# Pairing with an exposed strand on an IS200-like transposase

An exposed β-strand edge poses a double chemical problem. Its backbone needs hydrogen-bond partners in precise register, while the surrounding side chains, some greasy and some charged, need a complementary surface. The target here, a Transposase IS200-like domain-containing protein from the PVC group, presented such a site.

The target sequence, possibly a single domain of the protein: MARKLRIQVEGAIYHVTFRGNALREIFADARDRERLTERLGESVEDFGVRVYGYCWMPNHGHLLVEKPAANVSAFMSSVLTGYTVYHDLRHGTGGHVMQGRFGSTVVSGDC

The starting 72-residue minibinder: VEVVPVIETPDMQFGVIIHKDLKNKFKITVKSKDGKINSAVMYAKDEKIAKKIKKALKEILPDYEIEIKEIQ

This is the structural model for those sequences.
Amino acid sequence: MARKLRIQVEGAIYHVTFRGNALREIFADARDRERLTERLGESVEDFGVRVYGYCWMPNHGHLLVEKPAANVSAFMSSVLTGYTVYHDLRHGTGGHVMQGRFGSTVVSGDC
Amino acid sequence: VEVVPVIETPDMQFGVIIHKDLKNKFKITVKSKDGKINSAVMYAKDEKIAKKIKKALKEILPDYEIEIKEIQ
């Protein structure tokens, strides 16, 4: 039977961001965007992270991730490293497509 | 899960992720301000989540209108 533990679980949204090094574009064409999208889906399944949506822009990206996501750092590493390896192999580059790590902000519950 | 690209422009791709285990009670509609065909639909289990999604989307997609409706 269902318990009342739901009161102790709070839903929240992380707004996760990442960007290209030196303001470089991180996608050269639709194939690159499709690869990151595929990697996102794989990582969502691997880590059990609930992602509502994403936005890929020429030199940065956004994700909306539901809390709890204690493994969000490992999840994002899986997504971004997988894409970086693909990108460098495809384009013959040296592994600096992303500037640093991802950023995250908790979206507050106020309207 | 199913990952669905829903809005594509020369400058961006916006997509949604459908999770089979979500109980959907609220619909979030993303439409261009001029009412044209650039729209997307997201789903949320409760109003608190839907409002948080809307708040974040207004920051990410400032040129889009975001509307929340309860699903019957």

Every structure and binding verdict here came from computation, not experiment.

The binder's second strand paired with the target backbone, Gln13 with target Trp56, Gly15 with target Tyr54 and Ile17 with target Tyr52. Its helix lay across target Ile13, Tyr52 and Leu64, and a loop reached target Arg50. Each candidate carried two mutations and was compared with the incumbent, the best design so far. Residues belong to the binder unless labelled as the target's.

## The helix and the strands beside it

The first candidate combined F14Q and K55E. Phe14 had rested on target Cys55, while Lys55 touched target Val107, hydrogen-bonded to target Ser108 and formed a salt bridge with target Asp110. Predicted binding was far weaker. Gln14 still met target Cys55, but Glu55 only grazed target Gly109. Lost hydrophobic bulk, an acid placed near another acid, or both could have been responsible.

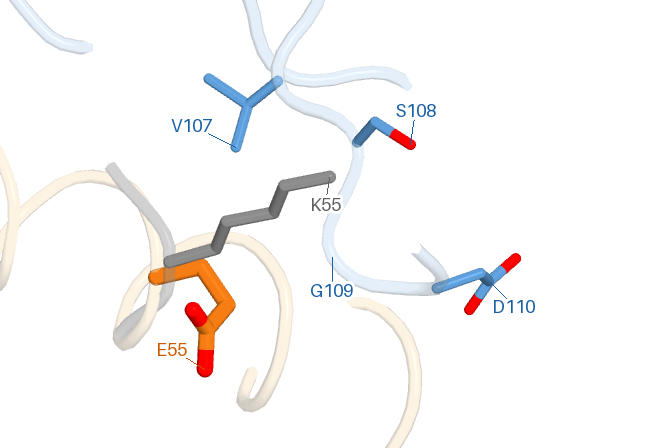
K55E near target Val107, Ser108, Gly109 and Asp110, with the old side chain gray, the new one orange and target residues blue. Only one of the repeated predictions is pictured each time, with dashes for its possible hydrogen bonds; the discussion ignores those that don't recur across predictions.

Next, I49V shortened a side chain lying against target Gly11, Ile13 and Tyr52, and K51L replaced a lysine without a steady partner. The model saw little difference, so neither was kept. Val49 lost target Ile13. Lys45 gained a salt bridge to target Glu10 as Lys55 lost its own, perhaps an even trade.

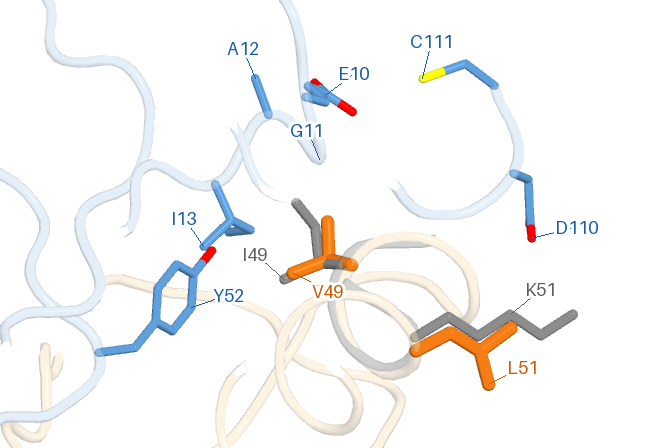
I49V and K51L, with target residues including Glu10, Gly11, Ile13 and Tyr52.

V1Q and I53V altered residues that touched target Val44 and Tyr52, respectively. This candidate outperformed the start in silico and became the incumbent. Both contacts survived, and Val53 also reached target Ile13, although the Lys55 salt bridge disappeared. A smaller side chain may have let the helix settle, or glutamine may have suited the chain's end better.

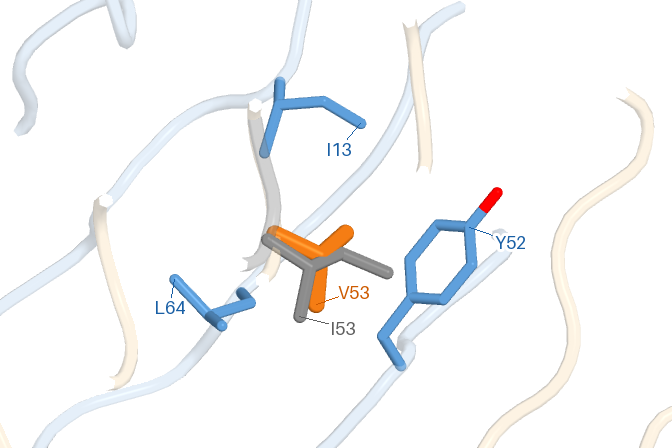
I53V among target Ile13, Tyr52 and Leu64.

V4T changed a valine that skimmed target Tyr54, and G15S added a side chain where the backbone paired with that same tyrosine. By the model, the candidate was far less likely to bind, and it could not be placed reliably. Serine may have crowded the strand pairing, but no dependable contacts were available to support that idea.

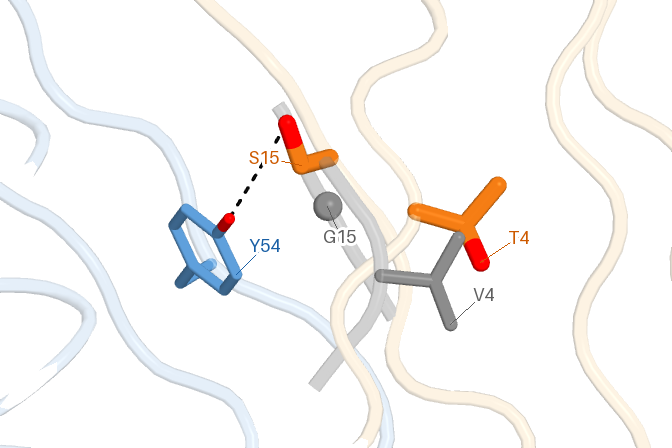
G15S and V4T beside target Tyr54.

## Loops and flanking contacts

H19W came with Y43E. His19 had leaned on target Arg50 and hydrogen-bonded to the backbone of target Val51, while Tyr43 made a backbone hydrogen bond with target Arg50. Predicted binding held level, and the incumbent stayed. Trp19 kept the histidine's contacts and added target Val44 and Val49, whereas Glu43 merely brushed target Tyr52. Gain and loss may have cancelled.

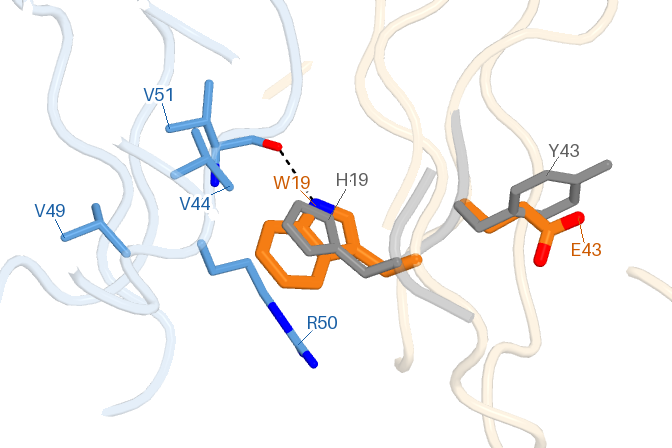
H19W and Y43E with target Val44, Val49, Arg50 and Val51.

D11E lengthened an acid resting on target Pro58, and V53I restored isoleucine where valine touched target Ile13 and Tyr52. The result was a tie in silico, and the pair was dropped. Glu11 made only glancing contacts, and Ile53 lost target Ile13. That cautioned against crediting valine alone for the earlier gain.

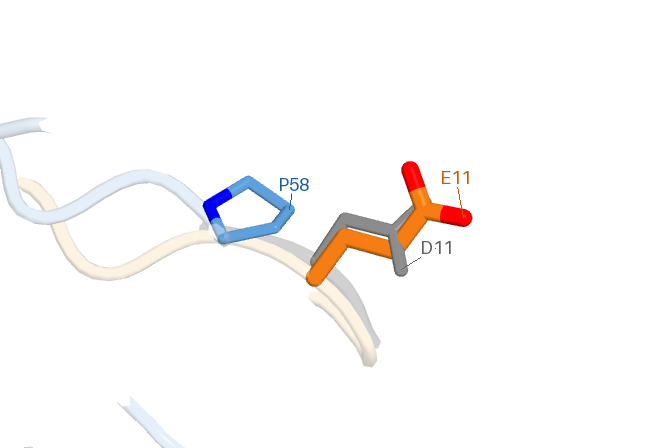
D11E next to target Pro58.

F14Y added a hydroxyl to the ring lying on target Tyr54 and Cys55, while K52A trimmed a lysine touching target Ile13 and Gly109. Expected affinity hardly moved, so neither carried forward. Tyr14 retained both contacts, and Ala52 met target Ile13, Val107 and Ser108. Keeping a large ring apparently preserved the packing at position 14.

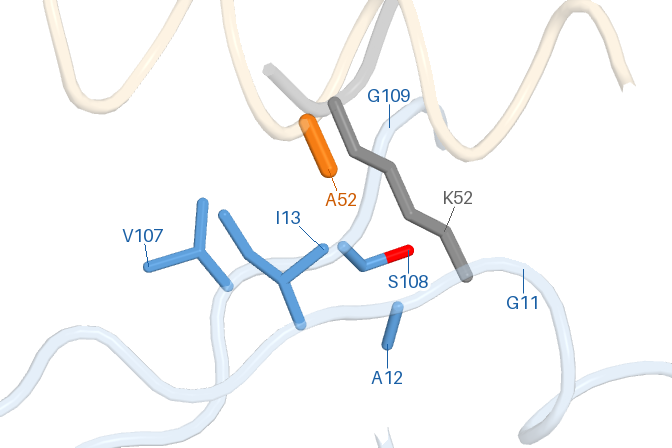
K52A with target residues including Ile13, Val107, Ser108 and Gly109.

D11I and K45N removed two charges, one against target Pro58 and one faintly touching target Glu66. The candidate was about as likely to bind, by the model, and was set aside. Ile11 stayed on the proline and Asn45 grazed target Arg50, suggesting that neither charge was essential.

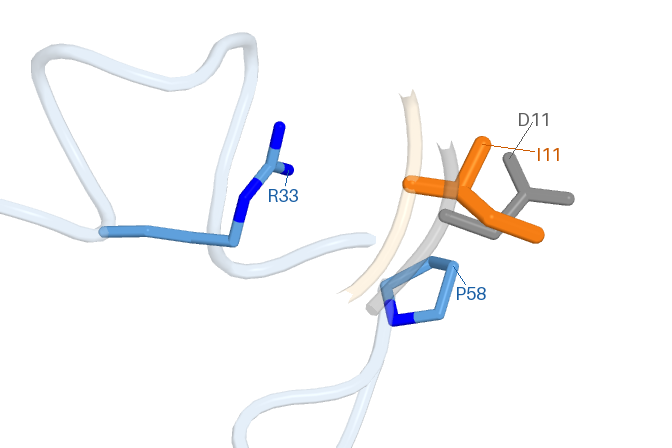
D11I near target Arg33 and Pro58.

P10N replaced a proline just within reach of target Arg33, and L22G removed a leucine resting on target Arg50. With predicted binding essentially unchanged, the incumbent remained. Neither new residue held a steady contact, but Asp21 gained a salt bridge to target Arg50, possibly compensating.

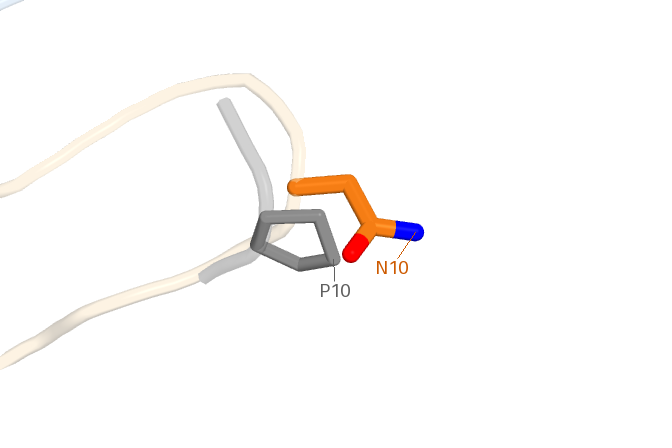
P10N, with no target residue close enough to draw.

## The pairing strand and its neighbours

F14H and I17K both altered the second strand. Phe14 had covered target Tyr54 and Cys55, while Ile17 nestled against target Val51, Gly53 and Tyr54 and paired with the backbone of target Tyr52. The mutations were expected to reduce affinity sharply, and no trustworthy bound arrangement emerged. Burying a lysine's charge is costly, which offered one explanation, and the more polar ring at position 14 offered another.

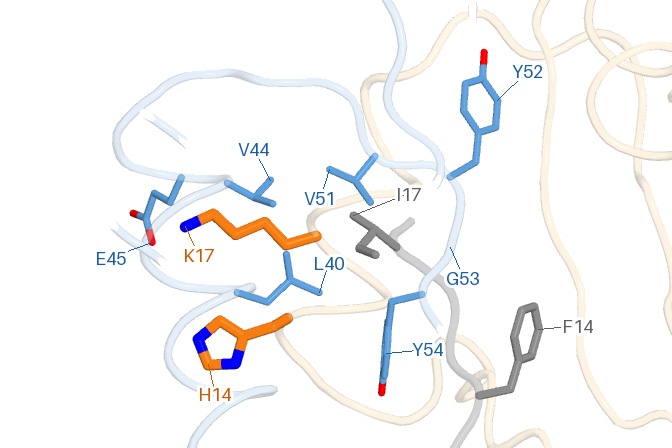
I17K and F14H laid onto the earlier design's pose, with target residues including Val51, Tyr52, Gly53 and Tyr54.

V16S changed a valine in light contact with target Tyr52, Gly53 and Tyr54, while Y43L replaced the tyrosine that made a backbone hydrogen bond with target Arg50. The candidate underperformed in silico. Ser16 kept the light contacts and Leu43 skimmed target Tyr52, but Ile17 lost its backbone pairing. Serine favors strands less than valine does, so it may have loosened this edge.

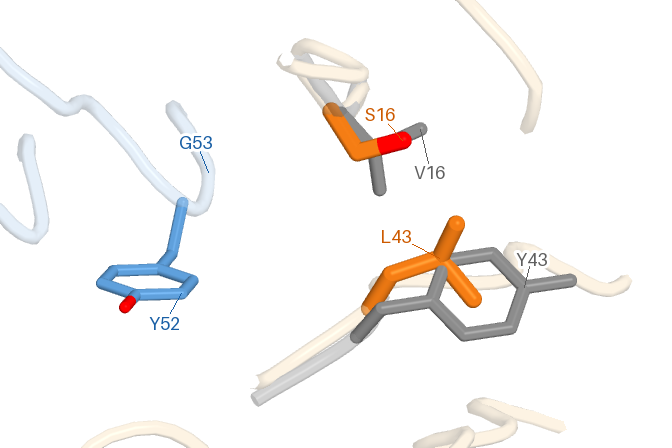
V16S and Y43L beside target Tyr52 and Gly53.

In the next candidate, V3M enlarged a residue lying on target Tyr54, and N24L replaced a hydrogen-bond partner of target Arg50. Weaker binding was predicted. Met3 spread across target Thr37, Leu40, Gly41 and Tyr54, yet Gln13 lost its hydrogen bonds to target Thr37 and Tyr54, and Leu24 found no steady partner. The added packing apparently failed to repay the lost polar contacts.

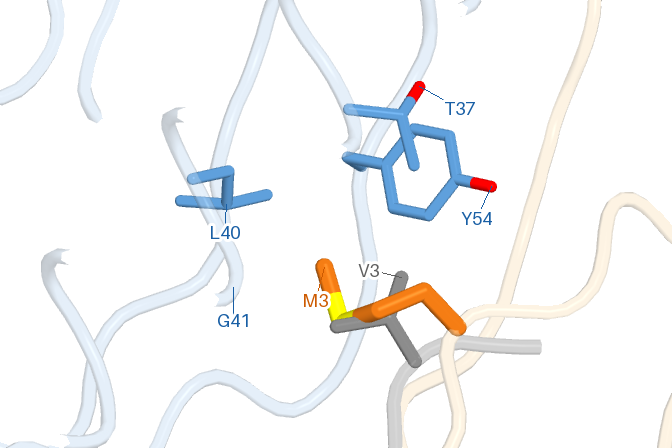
V3M with target Thr37, Leu40, Gly41 and Tyr54.

F14S removed the ring from target Tyr54 and Cys55, while A44L enlarged an alanine that scarcely reached target Tyr52. This pair was expected to hurt badly. Leu44 settled on target Tyr52, but Ser14 kept only target Cys55, and helix contacts with target Val107 and Gly109 vanished. As with glutamine and histidine, a polar replacement at position 14 accompanied a large setback, suggesting a need for hydrophobic bulk.

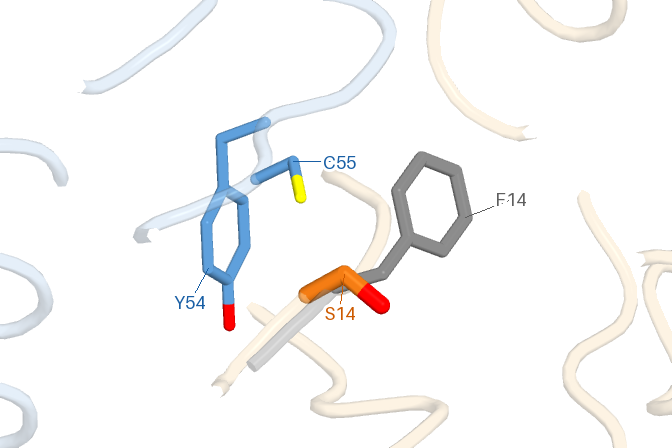
F14S beside target Tyr54 and Cys55.

V4R replaced the valine grazing target Tyr54, and F14L put an aliphatic side chain where the ring had met target Tyr54 and Cys55. Predicted binding was stronger, making this the new incumbent. Arg4 only brushed the tyrosine, Leu14 touched both target residues lightly, and Gln13 lost its hydrogen bond to target Thr37. The contacts did not explain the gain, and neither mutation was tested alone.

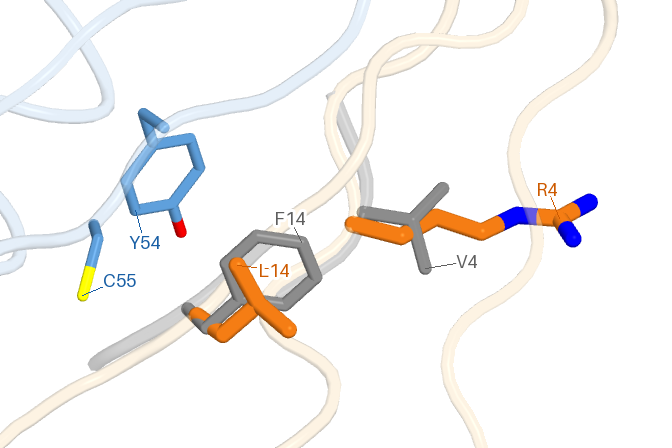
F14L and V4R near target Tyr54 and Cys55.

## The strand's end at target Val51

I17N was paired with K55F. Ile17 had touched target Val51 and Gly53, while Lys55 lay against target Val107 and Cys111 and hydrogen-bonded to the backbone of target Ser108. The candidate matched the incumbent in silico without replacing it. Asn17 preserved the strand pairing and bonded to the backbone of target Val51, as did Gln1, while His19 lost that bond. Phe55 only skimmed target Val107. The new hydrogen bonds may have offset the losses.

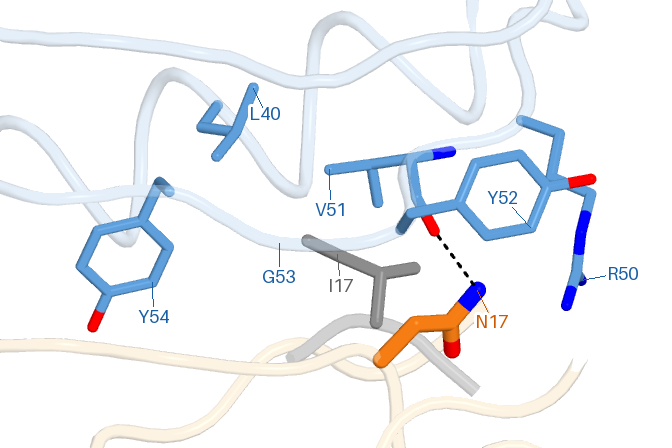
I17N with target residues including Val51, Tyr52 and Gly53.

I17N was then tried with V3L, replacing the same isoleucine along with a valine now loosely touching target Thr37, Gly41 and Tyr54. The pair was expected neither to help nor to hurt, and was not kept. Leu3 met target Leu40 and Val51, and Asn17 repeated its hydrogen bonds, but Gln13 let go of target Tyr54. Position 17 seemed to tolerate a neutral polar group that found a partner.

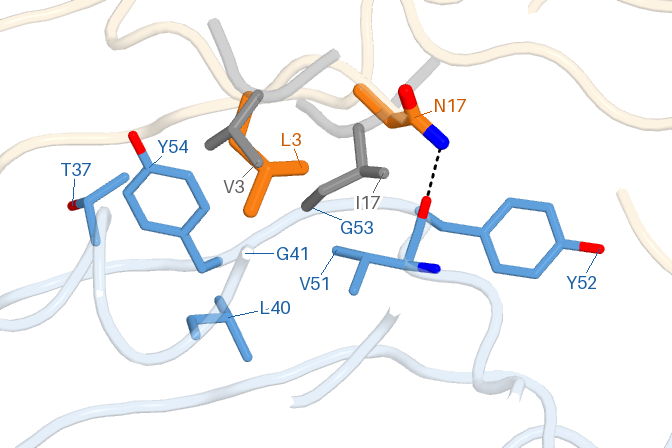
I17N and V3L with target residues including Leu40, Val51, Tyr52 and Tyr54.

## The helix over target Tyr52, and the rim

I49T introduced a hydroxyl where isoleucine rested on target Tyr52, and K55F again replaced the lysine contacting target Val107, Ser108 and Cys111. Modelled affinity was much the same, leaving the incumbent in place. Thr49 held the tyrosine, plausibly because it branches like isoleucine, and Phe55 lay against target Gly109.

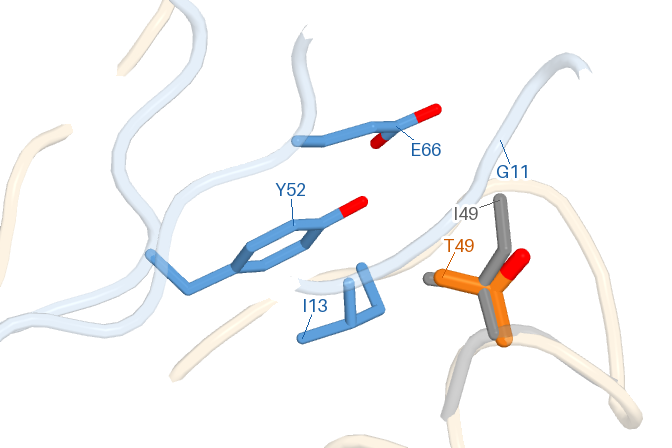
I49T among target Gly11, Ile13, Tyr52 and Glu66.

M12W enlarged the methionine lying on target Cys55 and Met57, accompanied by I49T at the contact with target Tyr52. The model rated this candidate less likely to bind. Both positions kept their partners, and contacts were even gained elsewhere, so the decline had no clear cause. Since I49T had just been tolerated, an awkward fit for the rigid tryptophan was one possibility.

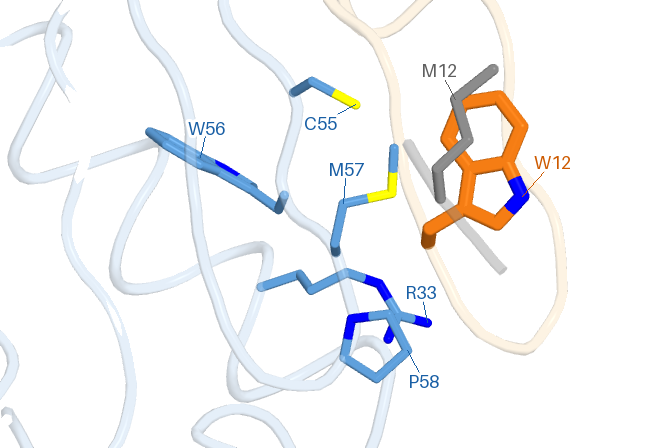
M12W with target Arg33, Cys55, Trp56, Met57 and Pro58.

L22E put an acid in place of a leucine that now lacked a steady contact, while I49T again changed the isoleucine on target Tyr52. No real shift in binding was predicted, and the incumbent stood. Thr49 kept its contact and Glu22 formed a salt bridge with target Arg50. Such bridges often yield little where water competes for the charges, which may have applied here.

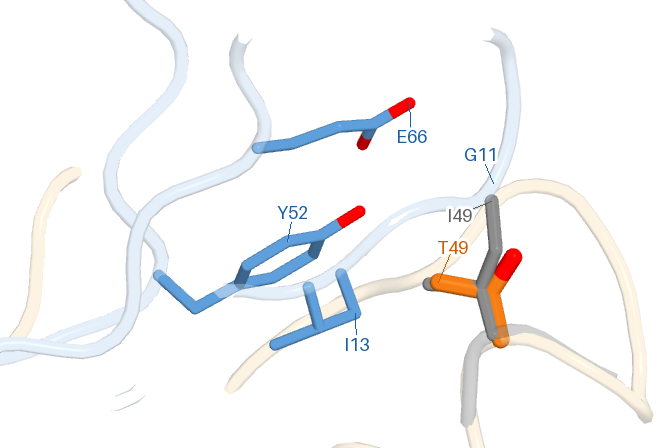
I49T in the L22E candidate, with target Gly11, Ile13, Tyr52 and Glu66.

## The whole interface

The best design carried V1Q, V4R, F14L and I53V, and its predicted binding was far stronger than the start's, with a confidently modelled interface.

Its sequence: QEVRPVIETPDMQLGVIIHKDLKNKFKITVKSKDGKINSAVMYAKDEKIAKKVKKALKEILPDYEIEIKEIQ

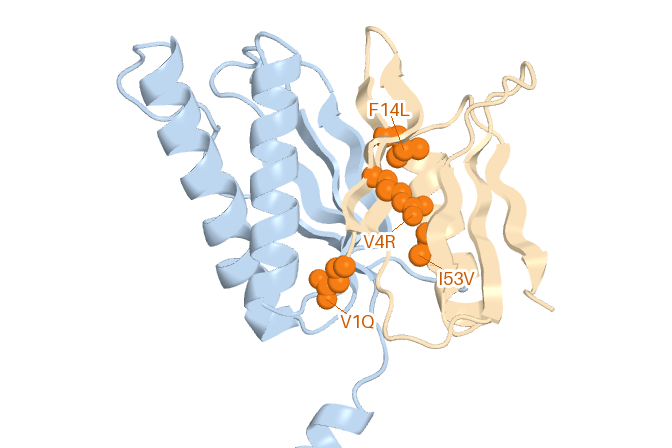
The final complex, with the target pale blue, the binder pale orange and side chains that differ from the start as orange spheres.

The predictions favored an intact strand pairing, with Gln13, Gly15 and Ile17 bonded to the backbone of target Trp56, Tyr54 and Tyr52. Hydrophobic side chains surrounded it: Met12 on target Cys55 and Met57; Met42, Ile49 and Val53 on target Tyr52; Ala56 and Leu57 on target Leu64; and Ile60 on target His15, Cys55 and His62. At the rim, His19 and Asn24 held target Arg50.

Position 14 fared best in candidates with leucine, phenylalanine or tyrosine. Position 17 accepted isoleucine or asparagine, and position 49 accepted β-branched side chains. Changes at loop positions 11 and 22 made little difference, even when they added a salt bridge.

Because mutations came in pairs, the warnings remain inferences. The predictions disfavored candidates with glutamine, histidine or serine at 14, serine at 15 or 16, lysine at 17 or tryptophan at 12, as well as one that traded the hydrogen bonds of Gln13 and Asn24 for extra packing. Above all, they favored a pairing strand with glycine at its centre and a hydrophobic residue on either side.